Client: The target is an ArsR family transcriptional regulator from Hyphomicrobiales: MIYPASDTALARVLKALGHPARLAIVRALLEQEGCCCGDIVRRLPLAQSTVSEHLRVLKEAGLVIGNIEGPRACYAIDRAAYATAISALSGLMPPAGAAGACQERTLLAAEDGQ

The starting nanobody, numbered sequentially along its chain, is: QVQLQESGGGLVQAGGSLRLSCAVSGITVSDANTYWYRQAPGKQRELVAIITIAGLPLYADSAKGRFTISRDNTKNTVYLQMDNLKPEDTAVYYCNARYDFDSYWGQGTQVTVSS

Consultant: All structures and changes in binding here are computed predictions, unconfirmed by measurement.

Client: Do I53Y, A54G and L58W together weaken or strengthen the binder's grip?

Consultant: They weaken the predicted grip greatly. In the starting binder's CDR2, Ile53 rests against target Gly62, Leu58 meets target Thr84, and Ala54 grazes target Arg12 and its surroundings. The variant has no reliable docked structure, so the damage cannot be traced to one mutation.

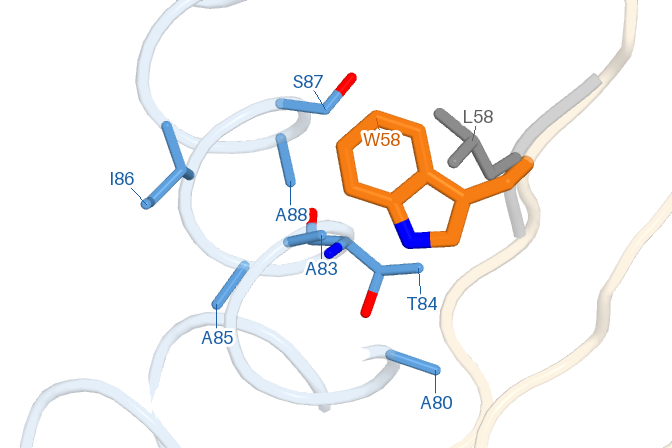
L58W is overlaid on the earlier pose near target Ala83, Thr84 and Ser87, with the old side chain gray, the new one orange and target residues blue. Throughout, dashed lines are the polar contacts of just the one model drawn; the description keeps to bonds found in a majority of the models.

Client: What's the effect of G55L, L58S and D100T on binding?

Consultant: Strongly negative, with no dependable pose predicted. Binder Asp100, in CDR3, starts with a salt bridge to target Lys59, which neutral threonine cannot form. The binder also trades Leu58 for a small polar residue and adds bulk at Gly55, beside target Ala9. Any of these could hurt.

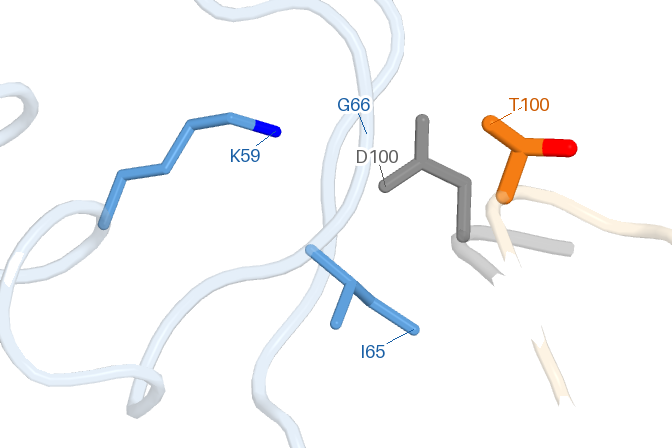
D100T is overlaid on the earlier pose beside target Lys59, Ile65 and Gly66.

Client: Is T52I harmful or helpful to the complex?

Consultant: Neither; it is predicted to be roughly neutral and is not kept. Isoleucine touches target Ala81 and Thr84 as threonine does. Binder Asn33 and Tyr35 gain hydrogen bonds, while binder Asp100 loses one to the backbone of target Gly66, so the changes may cancel.

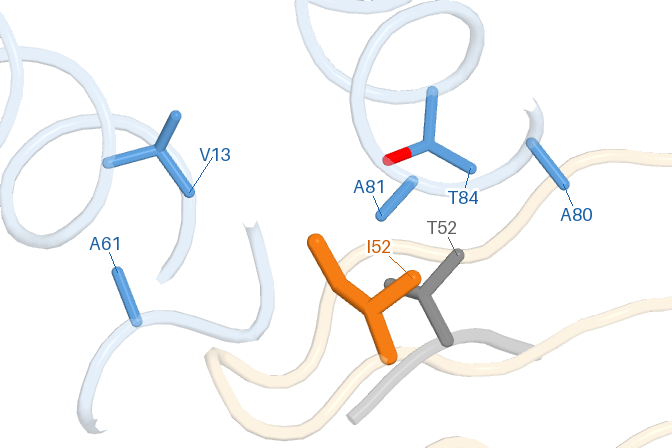
T52I is shown with target Ala80, Ala81 and Thr84.

Client: Do N33R and D100T loosen or tighten the grip?

Consultant: They loosen it sharply in the prediction, leaving the placement uncertain. Binder Asn33, in CDR1, originally hydrogen-bonds to target Asp78. Arginine complements that charge but may be too long, and D100T also removes the charge facing target Lys59.

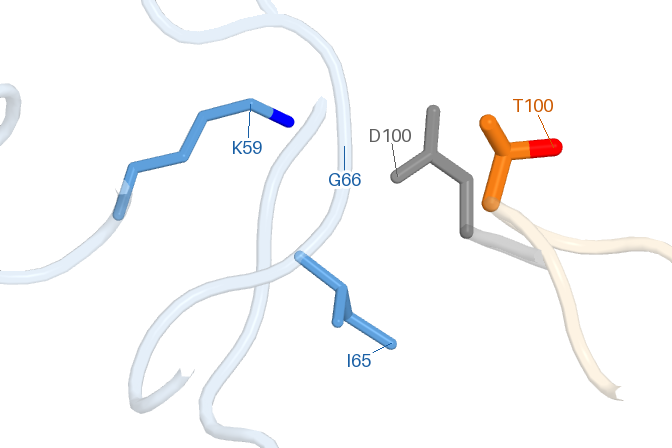
D100T appears on the earlier pose with target Lys59, Ile65 and Gly66.

Client: How do L56K and D100G affect binding?

Consultant: Very negatively; no convincing complex is predicted. Binder Leu56, in CDR2, nestles among target helix residues Ala9, Leu10, Thr84 and Ala85. That largely nonpolar patch probably suits lysine poorly, although losing the binder's Asp100 side chain may matter too.

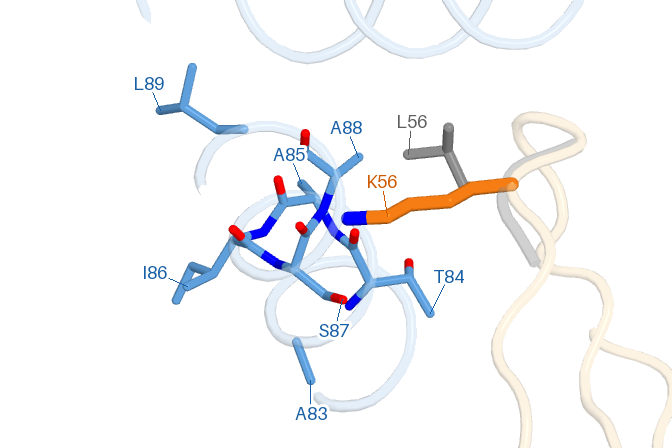
L56K is overlaid on the earlier pose near target Thr84, Ala85 and Ala88.

Client: Does N33I alone harm or help the complex?

Consultant: It is predicted to harm it severely, with no trustworthy pose. Isoleucine cannot replace asparagine's hydrogen bond to target Asp78, which suggests that this carboxylate needs a polar partner.

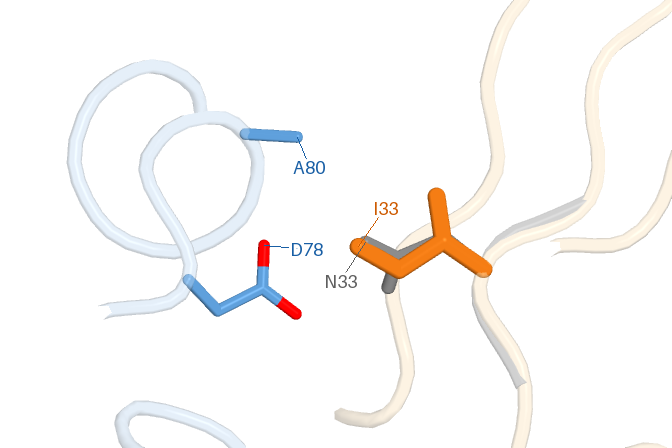
N33I is overlaid on the earlier pose beside target Asp78 and Ala80.

Client: Does L56W weaken or strengthen the hold?

Consultant: It weakens the computed hold greatly, and the docking becomes unreliable. Tryptophan is hydrophobic too, so size or shape is the likely problem where leucine fits between target Leu10 and Ala85.

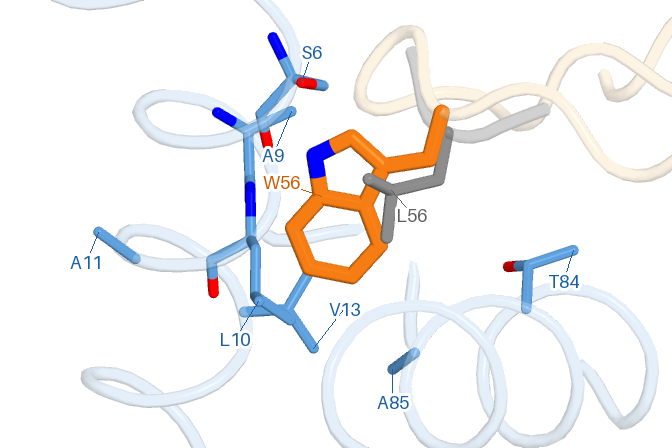
L56W appears on the earlier pose among target Ala9, Leu10, Val13 and Ala85.

Client: What does T52G do to binding?

Consultant: The predicted effect is strongly negative, without a settled pose. Glycine removes the side chain lying against target Ala81 and Thr84, and may also make CDR2 too flexible.

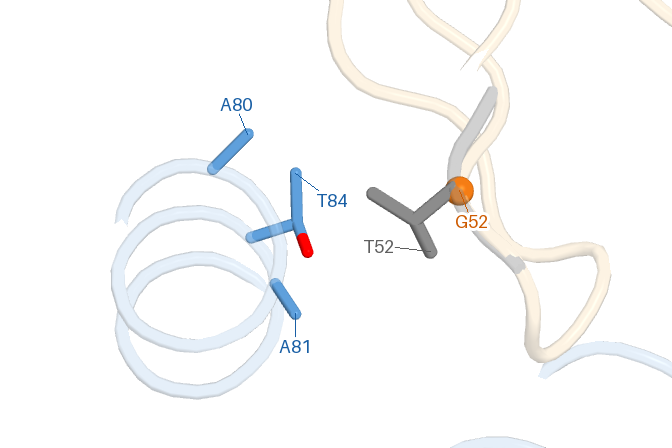
T52G is overlaid on the earlier pose near target Ala80, Ala81 and Thr84.

Client: Is T52I with F101A harmful or helpful?

Consultant: Helpful in the prediction, and this becomes the best design so far. Binder Phe101, in CDR3, covers a patch including target Ile65, Gly66 and Cys74, whereas alanine reaches only Gly66. Binder Ile52 meets target Ala81, while binder Asn33 and Tyr35 gain hydrogen bonds to the target's Gly62 backbone and Asp78, respectively. T52I alone gives those bonds without a benefit, which points to F101A in this pairing. The contacts do not explain why less packing helps.

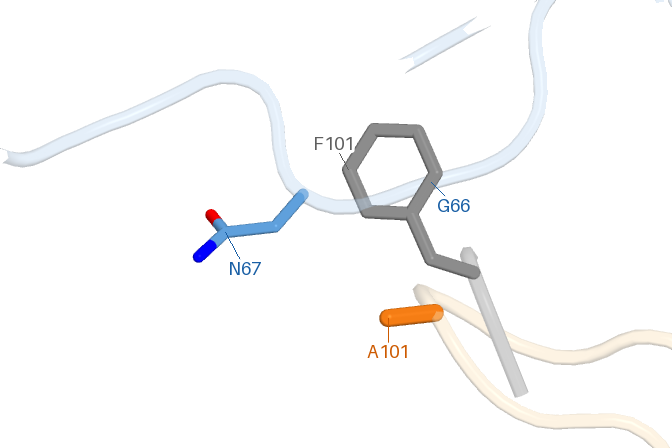
F101A is shown near target Gly66 and Asn67, with the old binder overlaid on the new pose.

Client: On that design, do I53L, P57Y and D100G weaken or strengthen the grip?

Consultant: They weaken it greatly, and no reliable pose is predicted. Beforehand, binder Ile53 sits against target Ala61 and Gly62, Pro57 skims target Thr84, and Asp100 pairs with target Lys59. Altered branching, added bulk and lost charge are all possible causes.

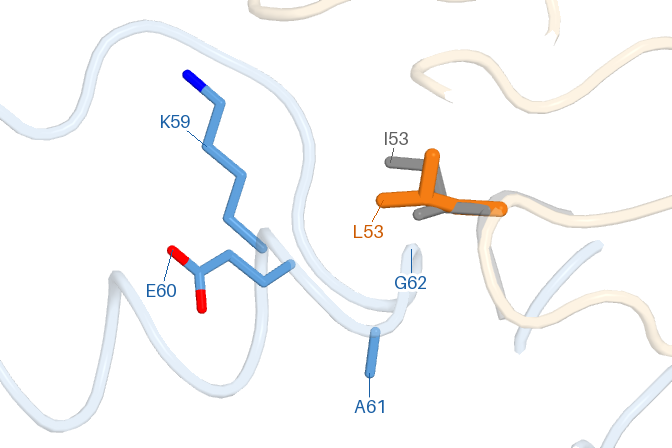
I53L is shown with target Lys59, Glu60, Ala61 and Gly62.

Client: What's the effect of D31T, P57T and R98K?

Consultant: Positive for predicted binding, so all three are carried forward. In CDR3, binder Lys98 settles against target Ile65, which arginine only grazes. Binder Thr31 has no steady contact and Thr57 just skims target Thr84, like their predecessors. Binder Asp100 gains a hydrogen bond to the backbone of target Asn67, though some packing is lost elsewhere. No single mutation can take the credit.

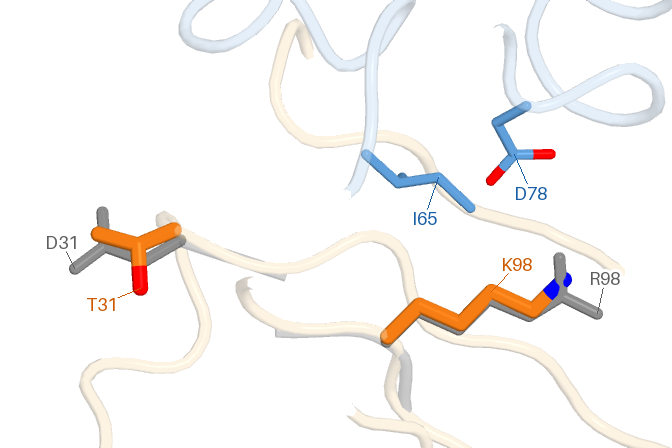
R98K and D31T are shown with target Ile65 and Asp78.

Client: Is L58G harmful or helpful to the complex?

Consultant: Helpful, as modelled, and it joins the best design so far. Glycine gives up leucine's packing against target Ala83 and Thr84, and binder Asp100 lets go of target Asn67. However, binder Ile50 now meets target Ala81 and Thr84, so removing bulk may let CDR2 sit better against that helix.

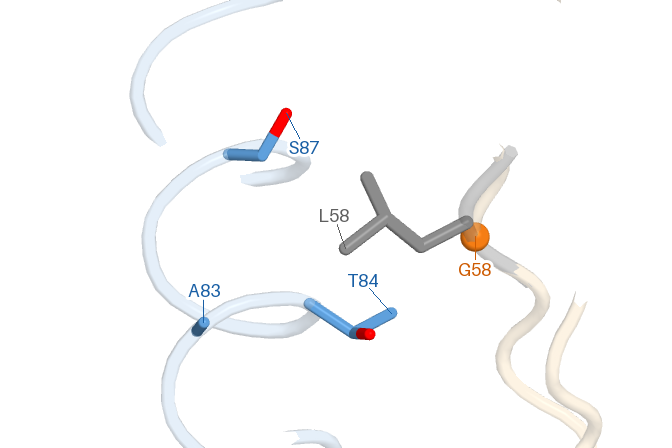
L58G is shown beside target Ala83, Thr84 and Ser87.

Client: Do Y35R, A54D and K98F loosen or tighten the hold?

Consultant: They loosen the predicted hold greatly. Binder Arg35 replaces a hydrogen bond to target Asp78 with a salt bridge, and Phe98 leans on target Ile65. But binder Asp54 lacks alanine's backbone hydrogen bonds to target Arg12 and Ala61, and binder Asn33 loses its packing against target Gly62. The lost fit may outweigh the new charge pair.

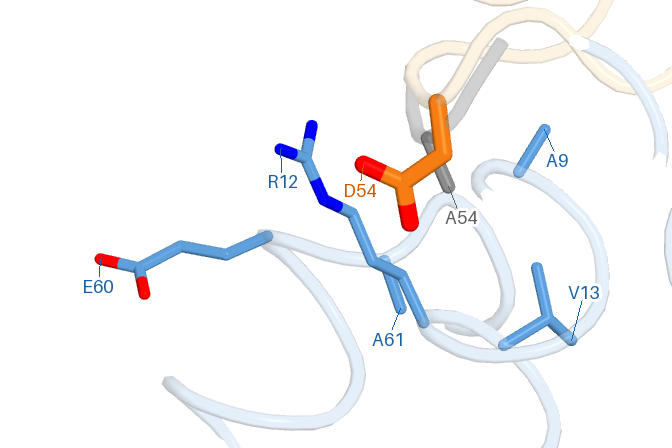
A54D is shown among target Ala9, Arg12, Val13 and Ala61.

Client: What's the effect of S103E?

Consultant: Neutral, by prediction, so it is not kept. Neither serine nor glutamate at this CDR3 position touches the target steadily, which probably explains why the added charge matters little.

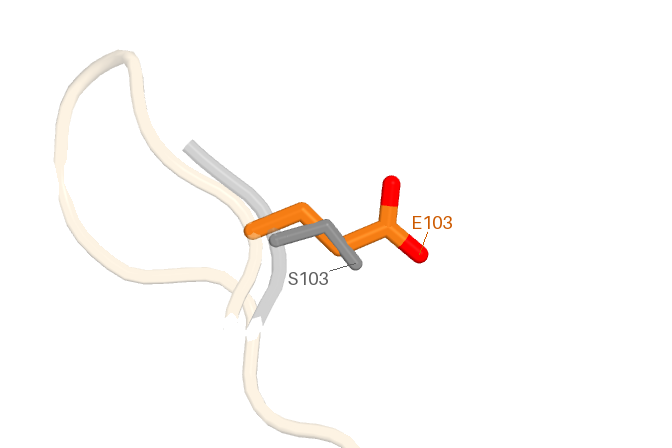
S103E is shown with no target residue close enough to draw.

Client: Are I53Y, L56Y and T57V harmful or helpful?

Consultant: Very harmful to the modelled complex. Binder Tyr53 contacts target Lys59 and Glu60 instead of Gly62, Tyr56 loses leucine's contacts with target Val13 and Ala85, and Val57 has no steady contact. The backbone bond between binder Ala54 and target Ala61 also disappears, suggesting that the rings push CDR2 out of place.

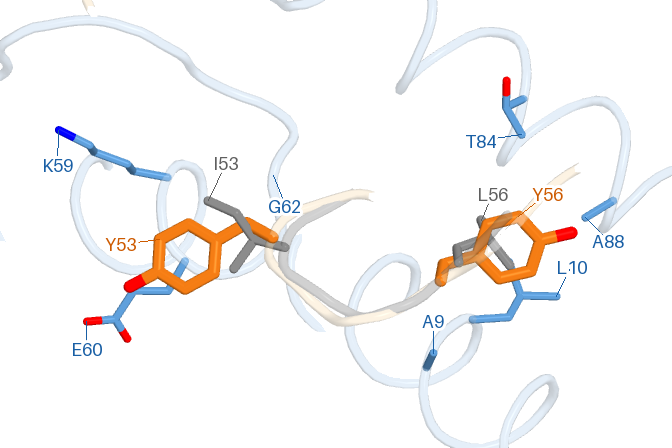
L56Y and I53Y are shown with target Ala9, Leu10, Lys59, Glu60 and Thr84.

Client: Do N33T and D100L weaken or strengthen the grip?

Consultant: They are expected to weaken it greatly. Binder Thr33 only brushes target Gly62 and Asp78, losing asparagine's hydrogen bonds. Binder Leu100 keeps the backbone bond to target Gly66, and Asp100 already lacks its salt bridge in the best design so far. N33T is therefore the likelier cause, though it is not isolated.

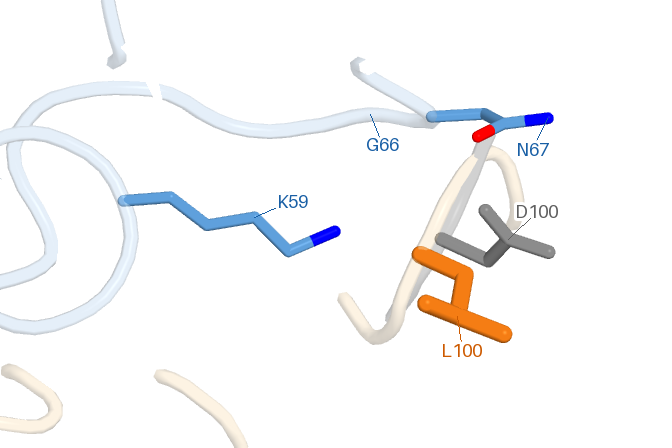
D100L is shown beside target Lys59, Gly66 and Asn67.

Client: How does I50P affect binding?

Consultant: The computed effect is neutral, and isoleucine stays. In CDR2, proline retains contact with target Thr84 but loses Ala80 and Ala81. Binder Tyr35 picks up those alanines and binder Lys98 forms a salt bridge with target Asp78, which may compensate.

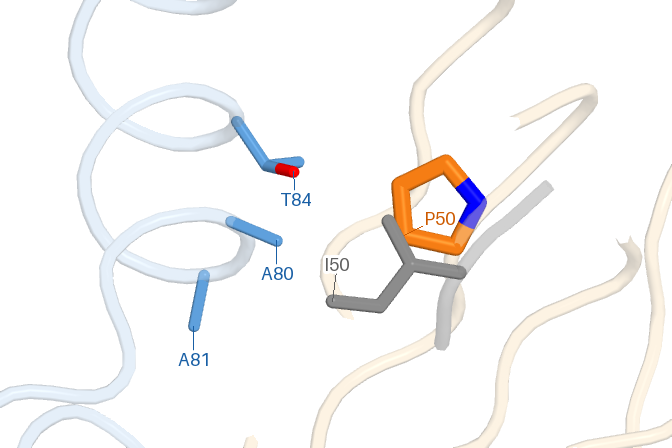
I50P is shown with target Ala80, Ala81 and Thr84.

Client: Do N33I, I52L and G55Y harm or help the complex?

Consultant: They harm it severely, with no credible pose predicted. N33I, already damaging alone, removes the amide that bonds to target Gly62 and Asp78. Reshaping binder Ile52 against target Ala81 and adding a ring near target Ala9 may compound the loss.

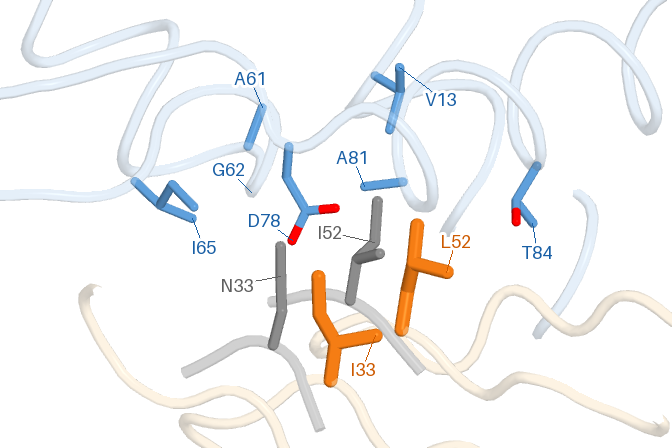
N33I and I52L are shown with target Gly62, Asp78, Ala81 and Thr84.

Client: Which design is best overall?

Consultant: The one carrying D31T, T52I, P57T, L58G, R98K and F101A, predicted to bind far better than the start: QVQLQESGGGLVQAGGSLRLSCAVSGITVSTANTYWYRQAPGKQRELVAIIIIAGLTGYADSAKGRFTISRDNTKNTVYLQMDNLKPEDTAVYYCNAKYDADSYWGQGTQVTVSS

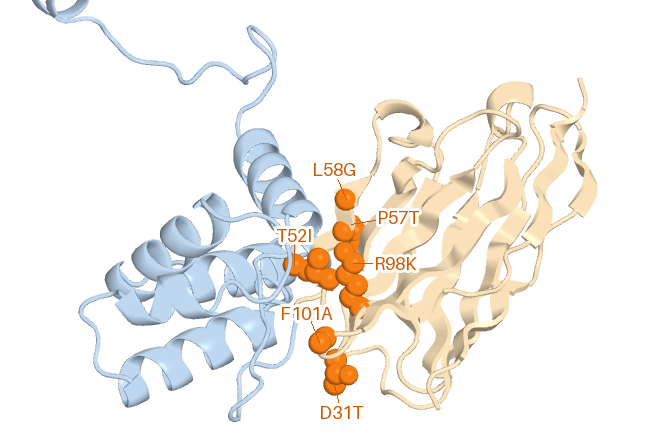
The final complex shows the target in pale blue and the binder in pale orange, with side chains that differ from the start as orange spheres.

Client: What does this target want from a binder?

Consultant: The predictions favor compact, mostly nonpolar CDR2 side chains against the target's alanine-rich helices. Binder Leu56 spans the patch around target Leu10, Val13 and Ala85, while binder Ile50 and Ile52 cover target Ala81. Proline is tolerated at 50, and 52 accepts threonine but not glycine. Binder Ile53 meets target Gly62, and the small Ala54 bonds through its backbone to target Arg12 and Ala61.

They also favor well-placed polar groups: binder Asn33 bridging target Gly62 and Asp78, binder Tyr35 bonding to that same aspartate, and the backbone of binder Asp100 pairing with target Gly66. Glycine at binder position 58 and alanine at 101, alongside Ile52, show that more packing is not always better.

The predictions argue against replacing binder Asn33 or putting a large ring at position 56. Charge at 54 or 56, bulk at 53 or 55, and replacing Asp100 also look risky, though that evidence comes only from combined mutations.